What Makes a Better Binder for a Plant Cyclic Phosphodiesterase

The target is the cyclic phosphodiesterase from Poaceae, the grass family; the sequence shown may be one domain of it.

Target sequence: MEPLDQSPEEAYSVWALPPEPVRGRLRRLMAGLCAVHGGPVFEPHVTVVGAVRLRRSAAIEALRAASAGVRPYTVRVTGGSGFYNRGCLVLEPTPEVISASDHCCSHFGYQRSTSYKPHLSLTYGDRAEEREAALRKKVEELDEDIRGLQFEISELALYTTEPGDVESWQLVEAYQLTTAEE

Starting binder sequence: GMTAEEFLEEVRINPEYMAFIASKLGVKPSKETLTIKKLSEDEVEFIIENKKTGEIKKIRKKLEN

The structures described here, and the direction of every binding change, are computational predictions that no measurement has confirmed.

1. What happens when the starting design takes two neighbouring substitutions on its second helix, Glu16Phe and Tyr17Ala? The mutant is expected to be a much weaker binder, so the starting design remains the current lead. In that design, binder Glu16 lies against target Phe42, Tyr124 and Trp169 and hydrogen bonds to His45, while Tyr17 rests on Arg127. The mutant's placement on the target is not predicted reliably, so its new contacts cannot be read. One plausible reason is that Phe cannot replace the hydrogen bond Glu16 makes, but the two substitutions are not separated.

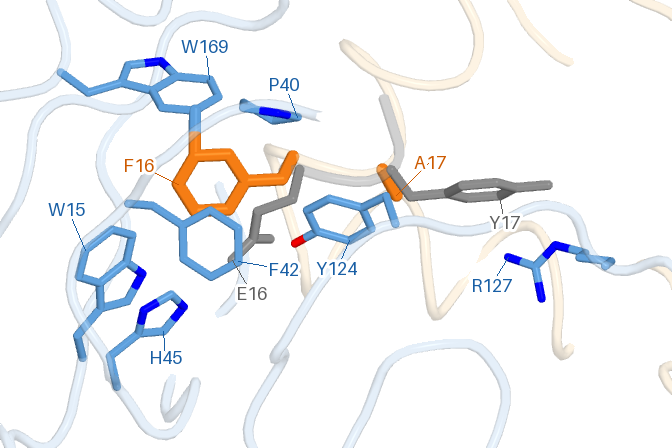
Glu16Phe and Tyr17Ala, with the old side chains in gray, the new ones in orange and target residues including Phe42, His45, Tyr124, Arg127 and Trp169 in blue. Only one of the repeated predictions is pictured each time, with dashes for its possible hydrogen bonds; the discussion ignores those that don't recur across predictions.

2. Can the first helix take Glu5Thr together with Glu10Asp? This pair is expected to help, and the mutant becomes the current lead. Glu5 touches target Ser113, and Thr5 makes only light contact with Ser113 and Thr114. Glu10 forms salt bridges with Arg86 and Arg127; Asp10, also negative but shorter, keeps only the one with Arg127. Nearby, binder Glu9 gains contact with Arg112 and Ser113, and Asn14 with His119. These small gains may outweigh the lost salt bridge, though the contacts do not settle it.

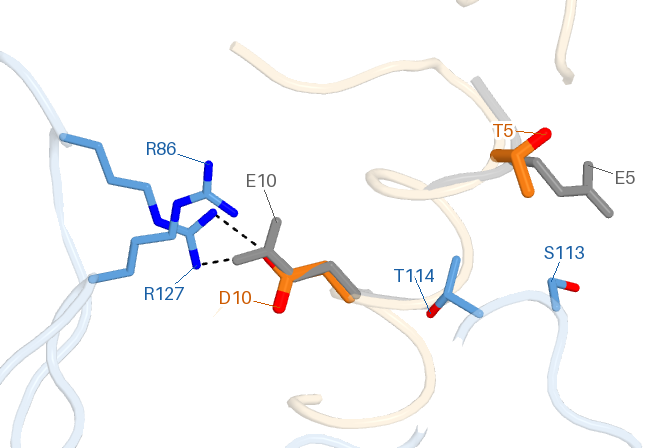
Glu5Thr and Glu10Asp beside target residues Arg86, Ser113, Thr114 and Arg127.

3. What do Arg12Ala, Glu16Asp and Ala19Leu do when made together? They are predicted to be strongly harmful, and the current lead stays. Arg12 lies on target Tyr110 and pairs backbone to backbone with Ala51; Ala12 loses both and only grazes Ser113 and Thr114. Asp16 still reaches His45, Thr47, Tyr124 and Trp169. Leu19 swaps Ala19's contact with Val166 for Ala51, Thr161, Pro163 and Trp169. The whole binder shifts, and Glu9 loses its hydrogen bonds to Tyr110 and the backbone of Ser113. The bulkier Leu19 may help force that shift, but no single substitution can be blamed.

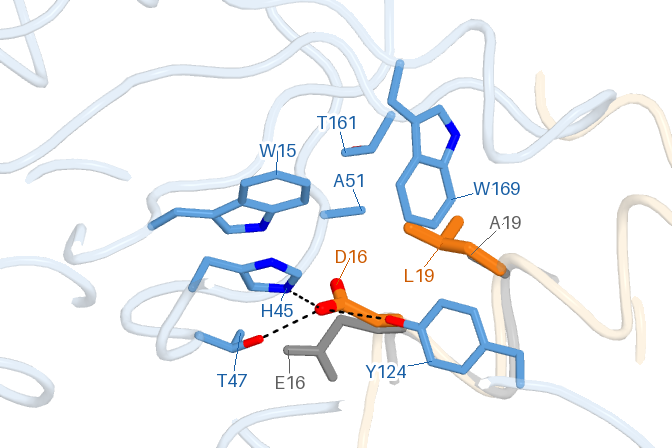
Glu16Asp and Ala19Leu, with the old binder laid onto the new pose, near target residues His45, Thr47, Ala51, Tyr124, Thr161 and Trp169.

4. How does the current lead respond to Glu9Gly on the first helix and Tyr17Leu on the second? Much weaker binding is expected, and the lead is unchanged. Glu9 hydrogen bonds to target Tyr110 and to the backbone of Ser113, and also touches Arg112 and Thr114. Tyr17 covers Tyr124 and Arg127. The mutant has no dependable predicted placement, so only the lost contacts can be discussed. Gly has no side chain with which to replace Glu9's hydrogen bonds, which probably contributes; Leu17 may matter too.

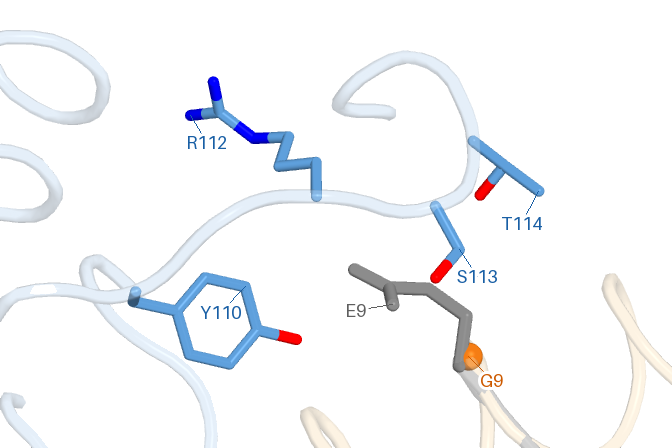
Glu9Gly, with the mutant laid onto the earlier design's pose, beside target residues Tyr110, Arg112, Ser113 and Thr114.

5. What if Met2Ile near the start of the chain is joined by Ile13Trp at the end of the first helix? The mutant is expected to be a weaker binder, and the current lead stays. Yet the contacts at position 13 grow: Ile13 touches only target Thr47, whereas Trp13 reaches Val48, Val49, Gly50, Cys105, Tyr110, Arg112 and Tyr116 as well, with a hydrogen bond to Tyr110. Ile2 loses Met2's light touch on Arg86 and Arg127. Glu9, Asn14 and Ala19 also each lose a contact. These losses may offset the gain, but the contacts do not explain the result clearly.

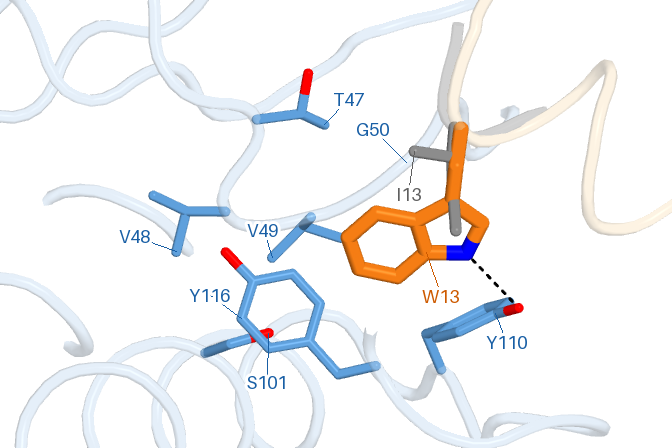
Ile13Trp among target residues Thr47, Val48, Val49, Gly50, Ser101, Tyr110 and Tyr116.

6. Do Arg12Val and Glu16Thr suit the current lead? They are predicted to be very harmful as a pair, and the lead is kept. Arg12 contributes its contact with target Tyr110 and the backbone pairing with Ala51, and Glu16 its hydrogen bond to His45 and its contacts with Phe42, Tyr124 and Trp169. The prediction cannot place this mutant with any certainty. Both substitutions remove a charged side chain and leave a shorter one, which may be too little to fill either role.

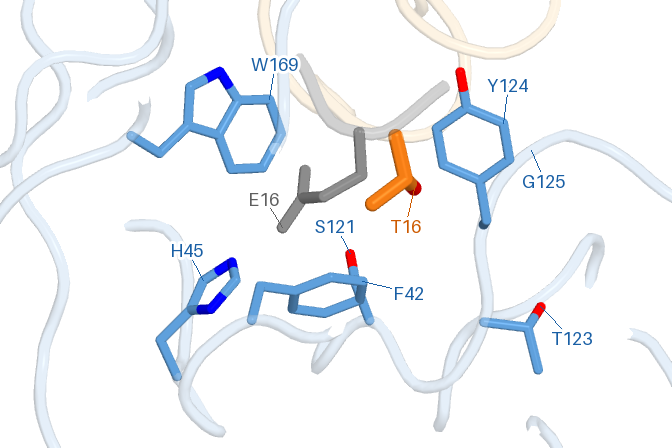
Glu16Thr near target residues Phe42, His45, Ser121, Thr123, Tyr124, Gly125 and Trp169.

7. What follows from three conservative substitutions, Asn14Gln, Glu16Asp and Met18Leu? Together they are expected to hurt badly, and the current lead does not change. Asn14 hydrogen bonds to target His119 and Tyr124; Gln14 turns to Arg127 instead. Asp16 still lies against Phe42, Tyr124 and Trp169 but loses the hydrogen bond to His45. Leu18 keeps Met18's contact with Pro163. The lost hydrogen bonds are the likelier cause, since position 18 looks much the same, but the three are not tested apart.

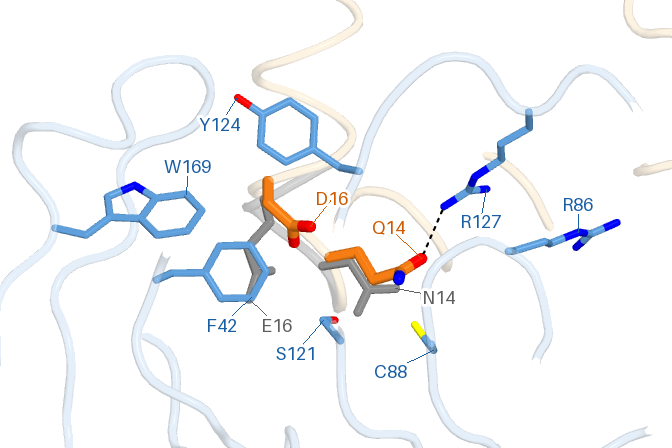
Asn14Gln and Glu16Asp near target residues Phe42, Ser121, Tyr124, Arg127 and Trp169.

8. How does Ile13Trp fare with different partners, Phe7Leu and Thr35Ser? This mutant is expected to be a stronger binder and becomes the current lead. Trp13 again spreads over target Thr47, Val48, Val49, Gly50, Cys105, Tyr110, Arg112 and Tyr116, now adding His119. It hydrogen bonds to Tyr110, and its backbone does so to His119. Positions 7 and 35 have no steady target contact before or after. The large aromatic surface of Trp13 probably drives the gain, although the same substitution did not help alongside Met2Ile, so its partners may matter.

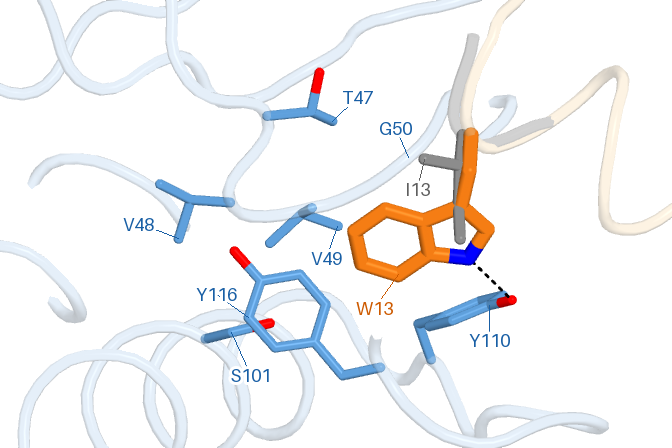
Ile13Trp, made with Phe7Leu and Thr35Ser, among target residues Thr47, Val48, Val49, Gly50, Ser101, Tyr110 and Tyr116.

9. Can the new lead accept Arg12Ile and Met18Tyr? The pair is predicted to be strongly harmful, and the lead stays. Ile12 still touches target Gly50, Ala51 and Tyr110 and keeps the backbone pairing with Ala51, but it loses the hydrogen bond from Arg12's side chain to Ala51's backbone. Tyr18 still meets Pro163 but no longer Gly164, and Trp13 loses its contact with His119. Ile's inability to hydrogen bond through its side chain may be part of the cause; Tyr18 cannot be excluded.

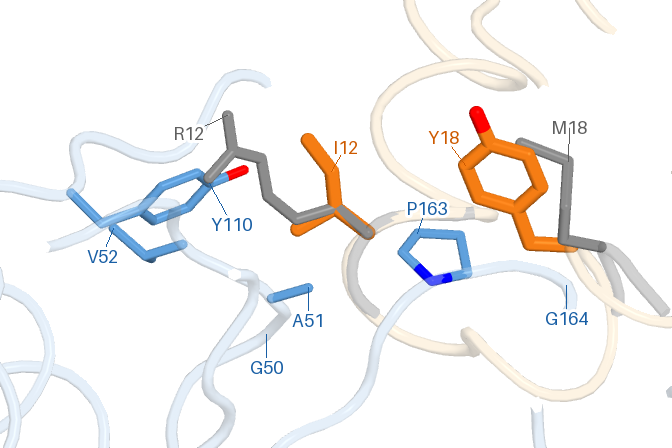
Arg12Ile and Met18Tyr near target residues Gly50, Ala51, Val52, Tyr110, Pro163 and Gly164.

10. What becomes of the current lead with Glu9Val and Phe20Asp? Far weaker binding is expected, and the lead is retained. Val9 loses the hydrogen bond to target Tyr110 and is left with a faint touch on Ser113 and Thr114. Phe20 covers Gly125 and Asp126; Asp20 sits by Pro40 and Tyr124 instead. Placing a negative side chain where Phe met the negative Asp126 is probably unfavourable, but the loss at position 9 could weigh as much.

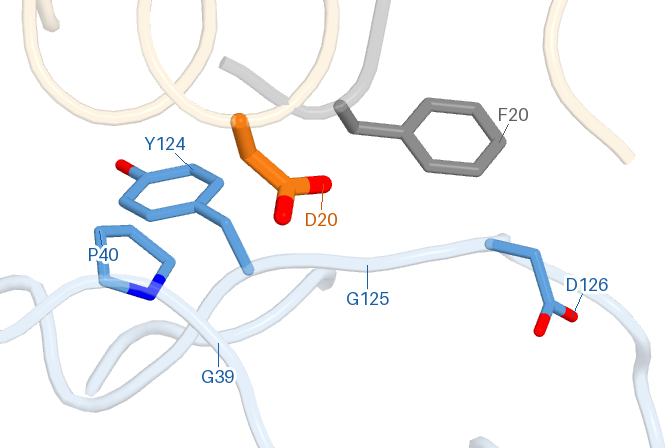
Phe20Asp near target residues Gly39, Pro40, Tyr124, Gly125 and Asp126.

11. What does Glu16Phe do when Tyr17Ser accompanies it? The mutant is predicted to be a much weaker binder, leaving the current lead in place. Phe16 has plenty to touch: target Phe42, Ser121, Tyr124, Val166 and Trp169. But it loses the hydrogen bond that Glu16 makes to Ser121 in this lead, and Ser17 hardly meets Arg127. Contact area alone may not make up for a lost polar partner, though Ser17 shares the suspicion.

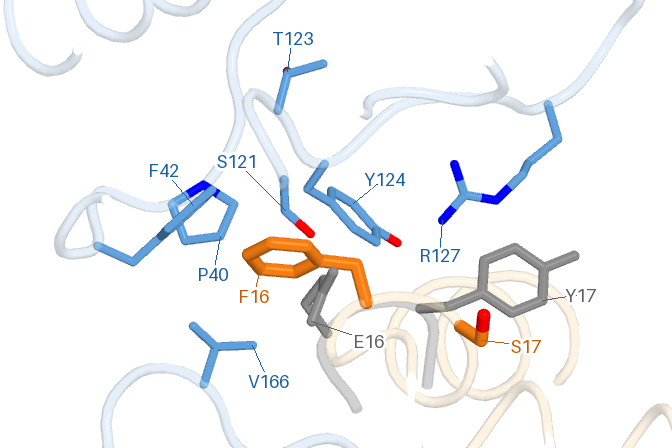
Glu16Phe and Tyr17Ser near target residues Phe42, Ser121, Thr123, Tyr124, Arg127 and Val166.

12. Do substitutions away from the interface matter, as with Leu8Val on the first helix and Arg60Lys on the third strand? This pair is expected to help, and the mutant becomes the current lead. Neither position steadily touches the target before or after. Elsewhere, binder Val11 loses contact with target Pro163, and Arg12 loses some contact with Gly50 and Ala51. The contacts therefore do not explain the improvement.

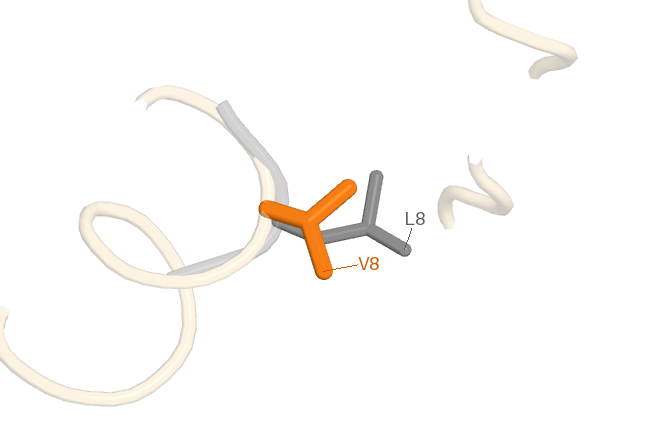
Leu8Val, with no target residue close enough to be drawn.

13. Is Glu9Gln, with Phe20Asp again beside it, compatible with the current lead? The mutant is expected to bind far less well, and the lead holds. Glu9 bonds to target Tyr110 and the backbone of Ser113, and Phe20 covers Gly125 and Asp126. No trustworthy placement emerges for the mutant. Gln is polar like Glu but uncharged, so the negative charge at position 9 may matter; Asp20 could equally be responsible.

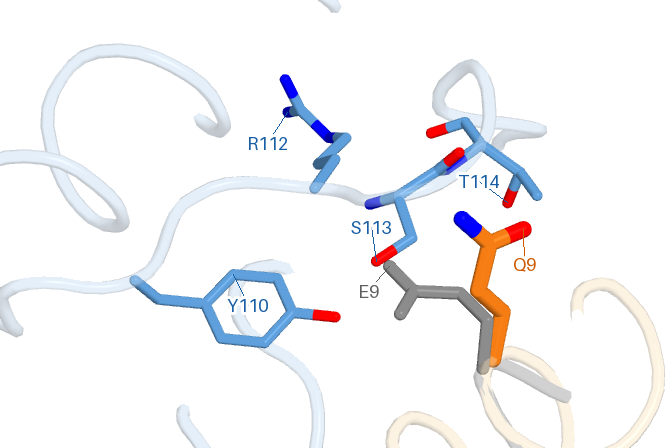
Glu9Gln, with the mutant laid onto the earlier design's pose, beside target residues Tyr110, Arg112, Ser113 and Thr114.

14. What if two prolines go, through Pro15Ser and Pro29Ile? The change is predicted to be highly harmful, and the current lead stays. Pro15, opening the second helix, touches target Pro163 and Trp169 and pairs through its backbone with Gly164; Pro29, in a loop, touches Asp165. Where the mutant sits is left uncertain by the prediction. Ser15 is smaller and more polar, so it may cover Pro163 and Trp169 less well, but Ile29 is not ruled out.

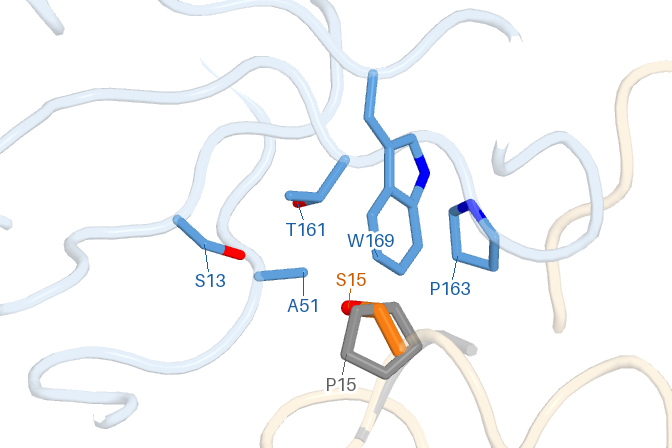
Pro15Ser near target residues Ala51, Thr161, Pro163 and Trp169.

15. What happens when two aromatic residues on the second helix trade a hydroxyl, through Tyr17Phe and Phe20Tyr? The swap is predicted to be harmless, with binding about the same, so the current lead is kept. Phe17 still covers target Arg127, and Tyr20 still covers Gly125 and Asp126. The aromatic rings seem to matter more here than the hydroxyl.

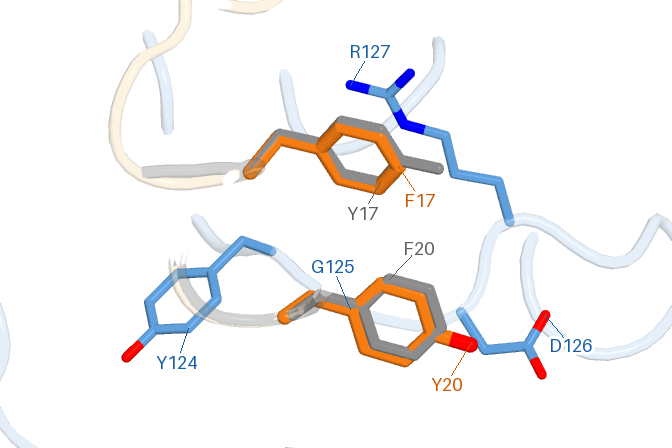
Tyr17Phe and Phe20Tyr near target residues Tyr124, Gly125, Asp126 and Arg127.

The overall best is the mutant from paragraph 12, which combines Glu5Thr, Phe7Leu, Leu8Val, Glu10Asp, Ile13Trp, Thr35Ser and Arg60Lys. It is expected to be a far stronger binder than the starting design.

Final binder sequence: GMTATELVEDVRWNPEYMAFIASKLGVKPSKETLSIKKLSEDEVEFIIENKKTGEIKKIKKKLEN

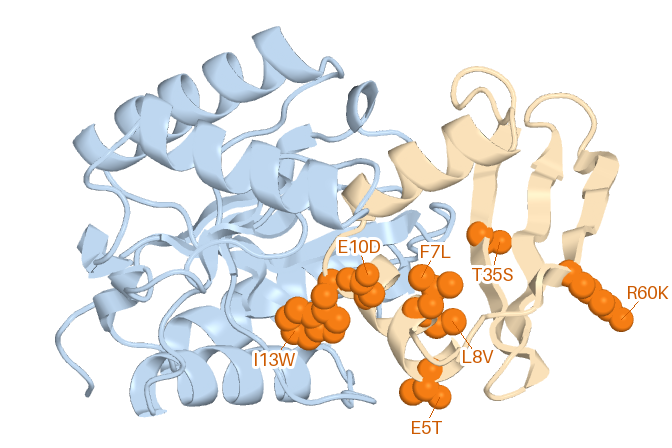
The whole final complex, with the target in pale blue, the binder in pale orange and the side chains that differ from the start as orange spheres.

What does this target want from a binder? The predictions favor a large aromatic side chain at position 13, where Trp fills the area around target Thr47, Val49, Tyr110 and Tyr116, though its benefit appears to depend on its partners. They favor Glu at position 9, facing Tyr110 and Ser113: Gly, Val and Gln all sit in much weaker mutants. They also favor Glu at position 16, near Phe42, Tyr124 and Trp169, where Phe, Asp and Thr fare no better. Arg suits position 12, beside Ala51 and Tyr110, better than Ala, Val or Ile appear to. An acid at position 10 can pair with Arg127, and Asp serves there.

Positions 17 and 20 call for aromatic rings, over Arg127 and over Gly125 and Asp126; Tyr and Phe look interchangeable, while small, aliphatic or negative replacements appear only in failing mutants. Keeping Asn14, Pro15, Met18, Ala19 and Pro29 is the cautious choice. Almost all these warnings come from substitutions made together, so each is a lean rather than a verdict. What to avoid, on these predictions, is giving up the polar contacts of the two helices for greasy surface, or putting a negative charge at position 20 near Asp126.